The target was the chemotaxis-related protein WspB from Mariprofundus, or possibly one domain of it.

Target sequence: MLLLCFSMEDERYALEASRVHKVIPRVSMKRIPKAPDWVAGVMRYQGTIVPVIDLCVLSLERKCRQRLSSRIILVNYRADNKEEHLLGLLAEQVNETMRRPGTDFGASGLEMEETPYLGGIAHDREHMVQWIEIDKLLPVKVQELLFQRDQGAAH

Starting binder: NGFYMSEQEYYDLFMRMMNSNPDLSFDEALEFMNLRVPDEGKPEIRKLVRKWYDEFMAAKAAQ

Modelled complex:
């Protein structure tokens, strides 16, 4: 399968390219009131409002840097209610491709409780590549915030 | 325009992809490159990838 790869703080990550709608340049975003810090905001894409999460905040507790290699990865996200939505993933160094069978990604160990979106790990010579499970990125409470009619509303 | 990056930046991306994955088919290479262009740019990127892929495969065969 073809994988889209990106790097944050010298850690390499991959996600299945078939789940990617488009990789676009970074654009300005509008913040969502009361969303978690790792929710970057919303943007307009081809007439649709698309929420964006900052993978650097989610994984590293810092914002993605504003560089030319930083991109928004638009994925087809399937929520727990089985609805499909566009979701933007803001990431750094989105400039690599890899072809690997999915079976190359072995178990990552026992630490899955706080980062359920981290799947298996594959070896690429001297580097390890961490699989991202797109459908596990958002807790249900955040899915409701981002994809309901009242998202961004005050409580 | 139909591109998010310069033609040279797309060439560098293409060459990085093929050097790391020399077994990619034309359709696989094009599929990945299509992720990086707006829909309006797909006809133009196809022409460039066709040219670059044929050159890459010719150079690989000469070794």

All structures and binding outcomes described here were predicted by computer, and none was measured.

The first variant carried Y4W, and its predicted binding was about the same as the starting design's. Tyr4, in a binder loop, had rested against the target's Ile24 and Pro25. Tryptophan kept both contacts and reached target Lys22, while binder Asp23 gained a backbone hydrogen bond to target Arg99. One aromatic ring apparently served as well as the other, and the starting design remained the parent.

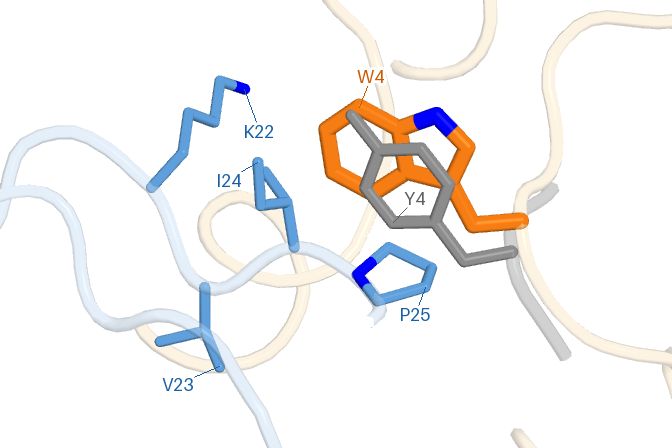
Y4W beside target Lys22, Ile24 and Pro25, with the old side chain gray, the new one orange and target residues blue. Dashes in these pictures mark polar contacts in a single prediction; a bond that most other predictions lack is treated as absent in the text.

According to the model, L24I greatly weakened binding. The binder's Leu24, in a loop, only grazed target Leu2 and Arg99, and the variant could not be placed reliably on the target. Such light contacts did not explain the loss, though isoleucine's branch close to the backbone may have disturbed the loop.

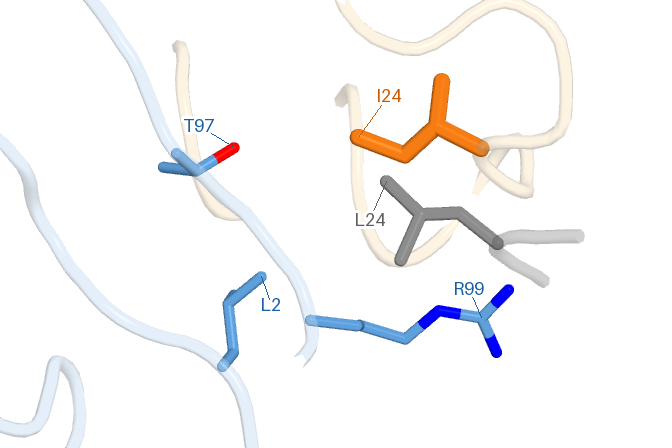
L24I with target Leu2, Thr97 and Arg99.

N21P was expected to leave the binder far less able to bind. In the same loop, Asn21 had hydrogen-bonded to the backbone of target Thr97 and Arg99 and lain against Met98. The variant had no dependable bound structure. Proline cannot donate hydrogen bonds and restricts the backbone, so it probably removed an anchor to this target strand.

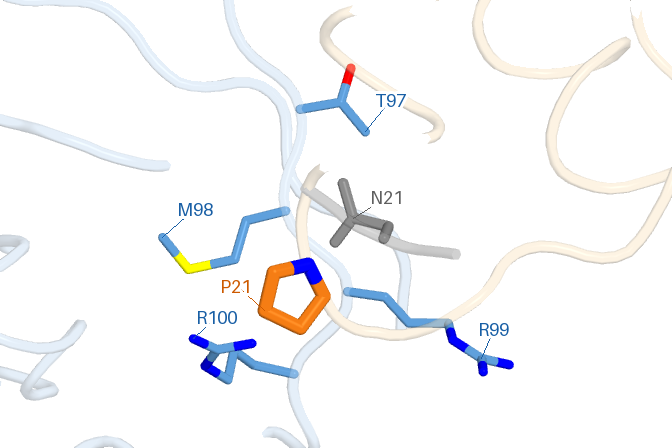
N21P overlaid on the parent's pose, with target Thr97, Met98 and Arg99.

With F32L in place, predicted binding was much weaker than the parent's. Phe32, on the binder's second helix, had pressed against target Leu2 and Thr97, whereas the leucine variant's position was uncertain. Leucine is also hydrophobic, which suggested that the size or flat face of the ring mattered.

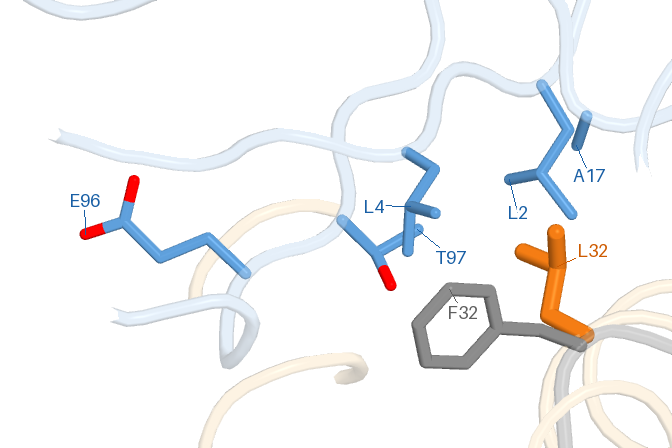
F32L overlaid on the parent's pose, with target Leu2, Leu4 and Thr97.

Compared with the parent, L35Q ranked far lower for predicted binding. Leu35, further along the second helix, had touched target Val20 and shared a backbone hydrogen bond with Val23. No convincing complex emerged with glutamine, whose polar amide was probably a poor substitute for a snug hydrophobic contact.

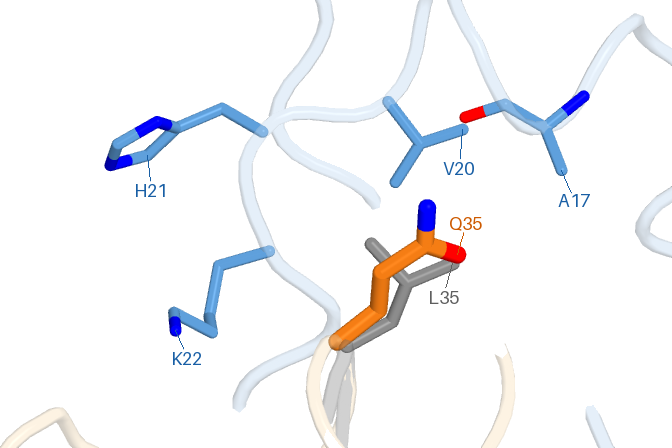
L35Q overlaid on the parent's pose, with target Ala17, Val20 and Lys22.

For R16N, the computed verdict was a loss. Arg16, on the binder's first helix, had lain along target Asn95 and hydrogen-bonded to its backbone. Asparagine can also donate hydrogen bonds but may have been too short to reach, although the variant's placement was too doubtful to confirm this.

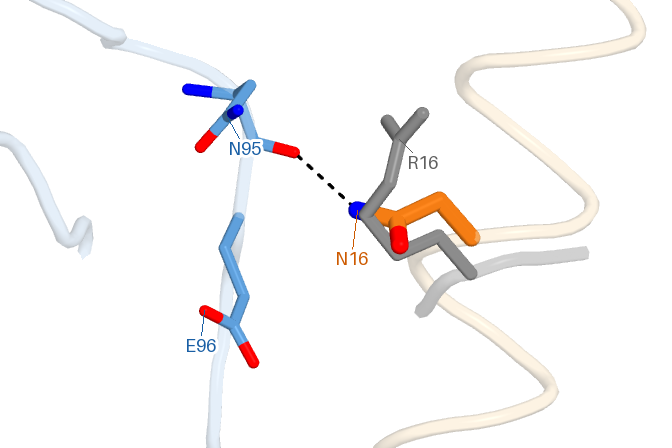
R16N with target Asn95 and Glu96.

The model indicated that R16L sharply reduced binding, again without a trustworthy complex. A leucine side chain could not replace the hydrogen bond from binder Arg16 to the backbone of target Asn95. Together, the two swaps suggested a need for both length and a polar tip.

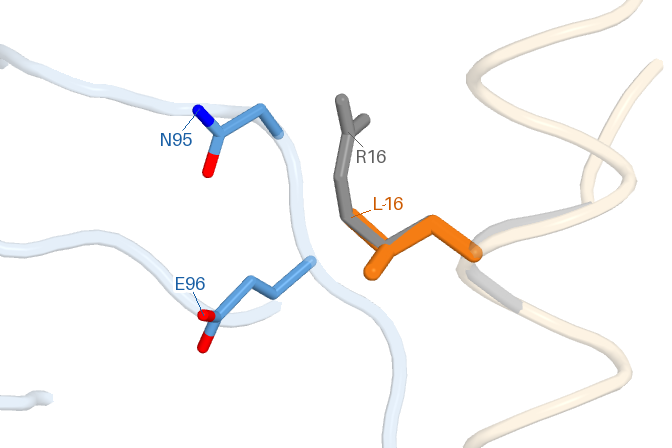
R16L overlaid on the parent's pose, with target Asn95 and Glu96.

The L35F variant was predicted to be a much poorer binder, and its position on the target was unresolved. Phenylalanine kept the hydrophobic character of binder Leu35, but its ring may have crowded target Val20 and disturbed the backbone pairing with Val23. Since glutamine had also fared badly, both shape and greasiness seemed to count.

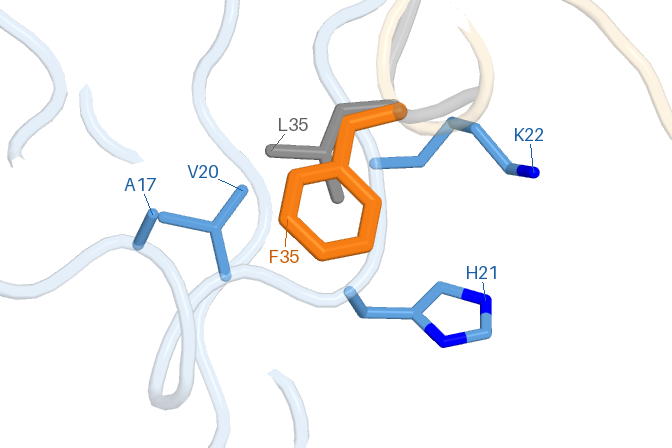
L35F overlaid on the parent's pose, with target Ala17, Val20 and Lys22.

With D39K, modelled binding fell far below the parent's. Asp39, on the binder's third helix, had formed a salt bridge with target Lys22. The variant could not be placed with confidence, but repulsion was a likely cause: the swap put a positive charge beside Lys22, which already had the binder's Lys42 nearby.

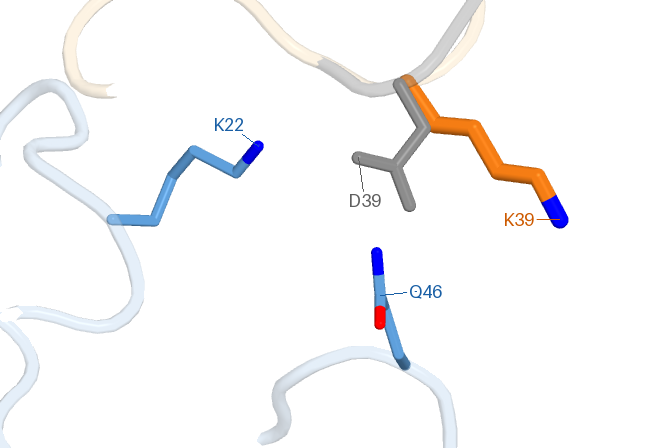
D39K overlaid on the parent's pose, with target Lys22 and Gln46.

Set against the parent, M17E came out far behind in predicted binding. Met17, on the binder's first helix, had only brushed target Thr97, and the variant gave no reliable complex. That slight contact hardly accounted for the result. Perhaps the new charge lay in a sheltered spot, where shedding its surrounding water was costly.

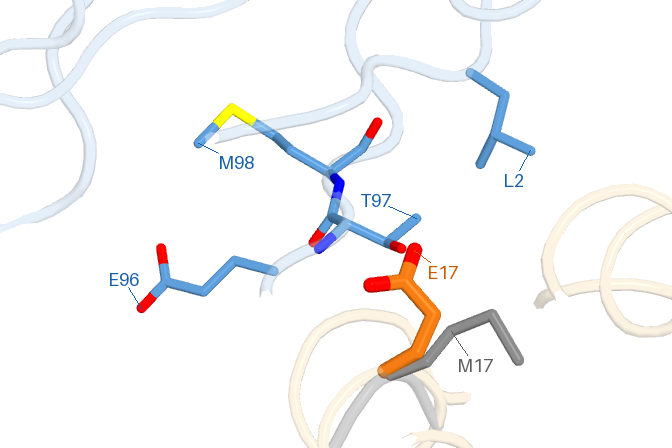
M17E overlaid on the parent's pose, with target Leu2, Thr97 and Met98.

The prediction for L13A was a large loss. Leu13, also on the first helix, had leaned on target Asn95, and with alanine the binding arrangement became uncertain. Even a polar residue offers surface to pack against, and a lone methyl group probably left that surface uncovered.

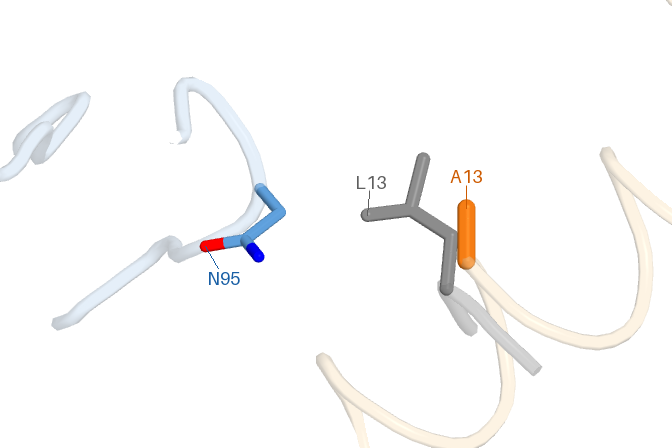
L13A with target Asn95.

In the model, L24F weakened binding severely and left no credible bound structure. As with isoleucine, the faint contacts of binder Leu24 with target Leu2 and Arg99 offered little explanation. Hydrophobicity alone was evidently insufficient, and leucine's particular shape may have supported the binder's loop.

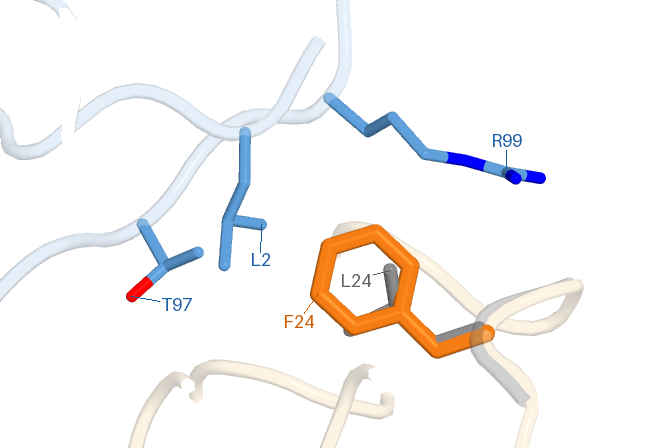
L24F overlaid on the parent's pose, with target Leu2, Thr97 and Arg99.

Y4R was expected to make the binder far less capable of binding. It exchanged the ring that covered target Ile24 and Pro25 for a flexible, charged chain, and the variant found no dependable placement. Because tryptophan had been tolerated, this nonpolar patch seemed to prefer a broad aromatic face.

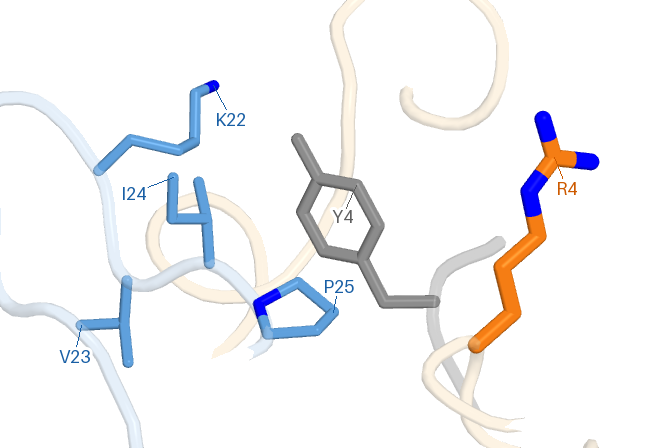
Y4R overlaid on the parent's pose, with target Lys22, Ile24 and Pro25.

With S20R in place, predicted binding was much stronger than the parent's. Ser20, on the binder's first helix, had made no consistent contact with the target. Arginine formed salt bridges with target Glu96 and Asp124 and lay against Arg125. Elsewhere, binder Arg16 gained packing on target Glu96, and binder Arg36 on target Val94. Reaching two acidic groups probably outweighed the nearby positive charge of Arg125. This variant became the parent.

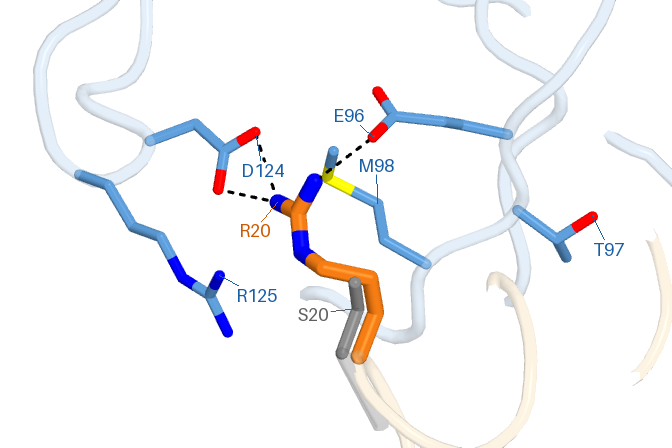
S20R with target Glu96, Asp124 and Arg125.

Relative to this new parent, P38I ranked far lower for computed binding. Pro38, in the loop between the binder's second and third helices, had made only glancing contact with target Lys22, and the variant's placement was unreliable. The contact did not explain the loss. Proline's rigidity may have positioned the binder's Val37 and Asp39, both of which engaged Lys22.

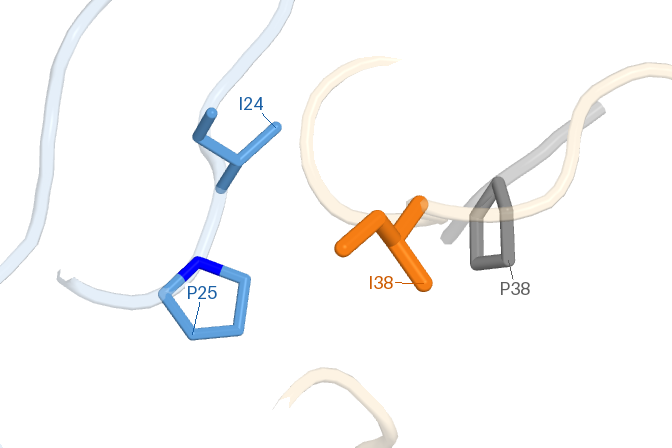
P38I with target Ile24 and Pro25.

For R36F, the predicted verdict was a gain. Arg36, on the binder's second helix, had packed against target Val23 and Val94 and hydrogen-bonded to the Val94 backbone. Phenylalanine gave up that bond but kept both valine contacts and added target Leu4 and Arg71. Binder Met17 settled against target Thr97, while binder Phe32 traded target Leu2 and Ala17 for Leu4. This largely hydrophobic site apparently suited a ring better than a charged chain. The variant, now carrying S20R/R36F, became the parent.

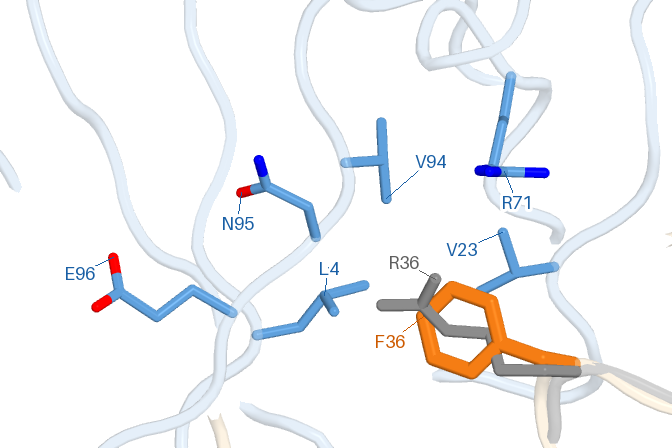
R36F with target Leu4, Val23, Arg71 and Val94.

By the model's estimate, F36L decreased binding. Leucine held on to target Val23 but lost the contacts that binder Phe36 had made with Leu4, Arg71 and Val94. This suggested that the ring's benefit came from spanning the site, which a smaller hydrophobic side chain could not do. Phe36 stayed.

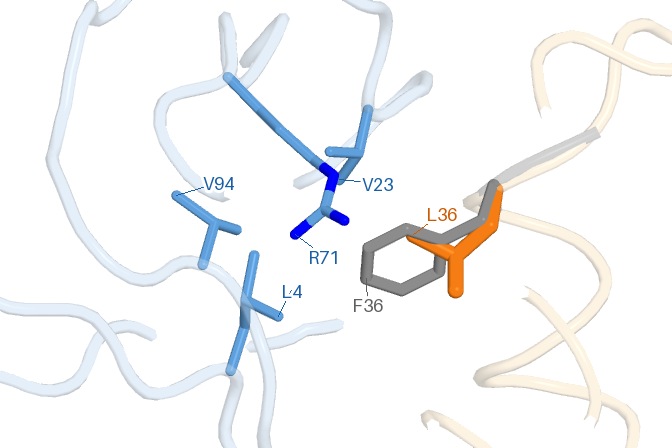
F36L with target Leu4, Val23, Arg71 and Val94.

The L24K variant was predicted to bind less well than the parent. Where binder Leu24 had skimmed target Leu2 and Arg99, lysine hydrogen-bonded to the backbone of Thr97, and the binder shifted on the target. Its Tyr4 gained a hydrogen bond to target Tyr45, and its Met5 met Pro25. However, binder Leu13, Arg16 and Met17 lost their packing on target Asn95, Glu96 and Thr97, respectively, and Arg16 came near the like-charged target Arg71. The new contacts apparently did not repay the loosening of the first helix, so Leu24 was kept.

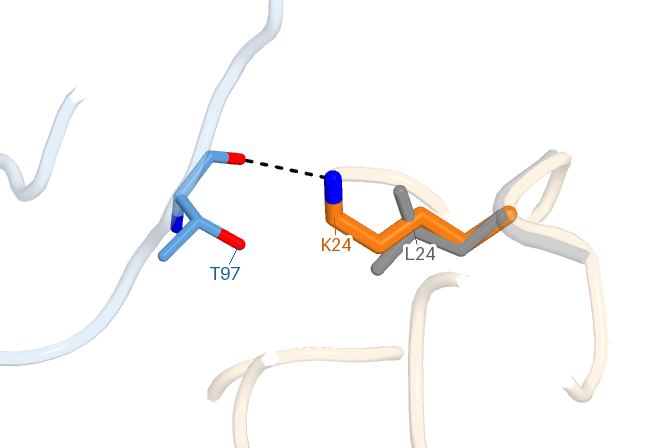
L24K and target Thr97, with the parent binder overlaid on the new pose.

With Y4E, computed binding was far weaker than the parent's. Binder Tyr4 had covered target Ile24 and Pro25, but glutamate merely grazed Pro25, and binder Phe36 lost its contact with target Leu4. Both charges had now fared badly here, which pointed to the missing aromatic surface as the likely cause.

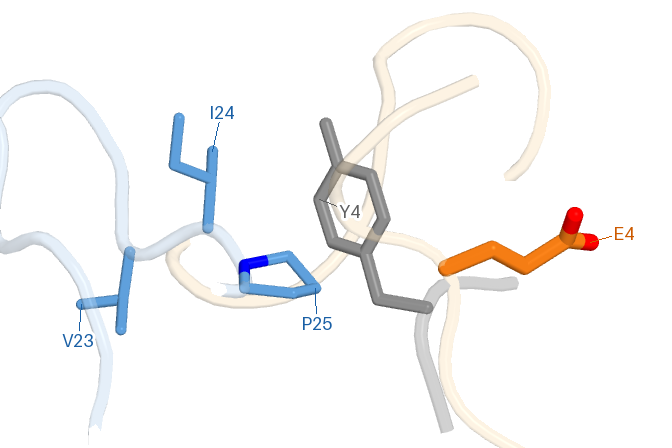
Y4E with target Val23, Ile24 and Pro25.

The best design overall was S20R/R36F, which had a confidently modelled interface and far better predicted binding than the starting design.

Final binder: NGFYMSEQEYYDLFMRMMNRNPDLSFDEALEFMNLFVPDEGKPEIRKLVRKWYDEFMAAKAAQ

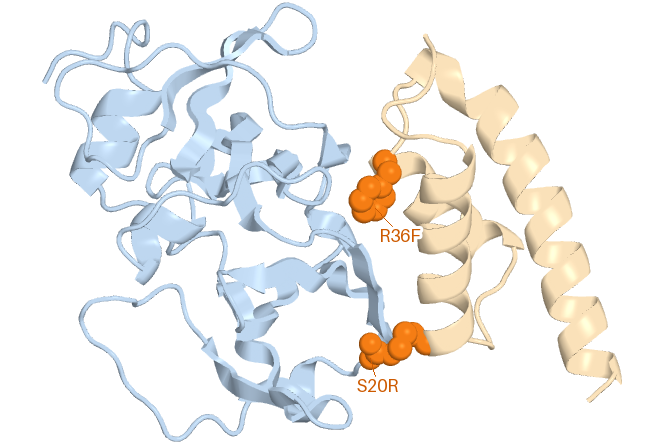
The final complex, with the target pale blue, the binder pale orange and the side chains changed by S20R/R36F shown as orange spheres.

Taken together, the predictions favored a binder that engaged two stretches of the target. Along target Asn95 to Arg99, they favored long or polar side chains with partners in reach: binder Arg16 and Asn21 for backbone hydrogen bonds, and Arg20 for the acidic pair of target Glu96 and Asp124. Binder Leu13 and Met17 supplied hydrophobic packing beside them. Binder Glu28 paired with target Arg99, though its contribution was not tested.

Around target Val20 to Pro25 and neighboring Leu4, the predictions favored well-fitted hydrophobic groups: tyrosine or tryptophan at binder position 4, leucine at 35, and phenylalanine at 36, with Phe32 bridging from target Leu4 to Thr97. They also favored an acidic residue at binder position 39, facing target Lys22.

The changes they disfavored were charges at binder positions 4 and 17, a positive charge at 39, smaller side chains at 13, 16, 32 and 36, proline at 21, and a polar or bulkier group at 35. They also favored keeping the binder's Leu24 and Pro38, which scarcely touched the target but may have held the contacting residues in place.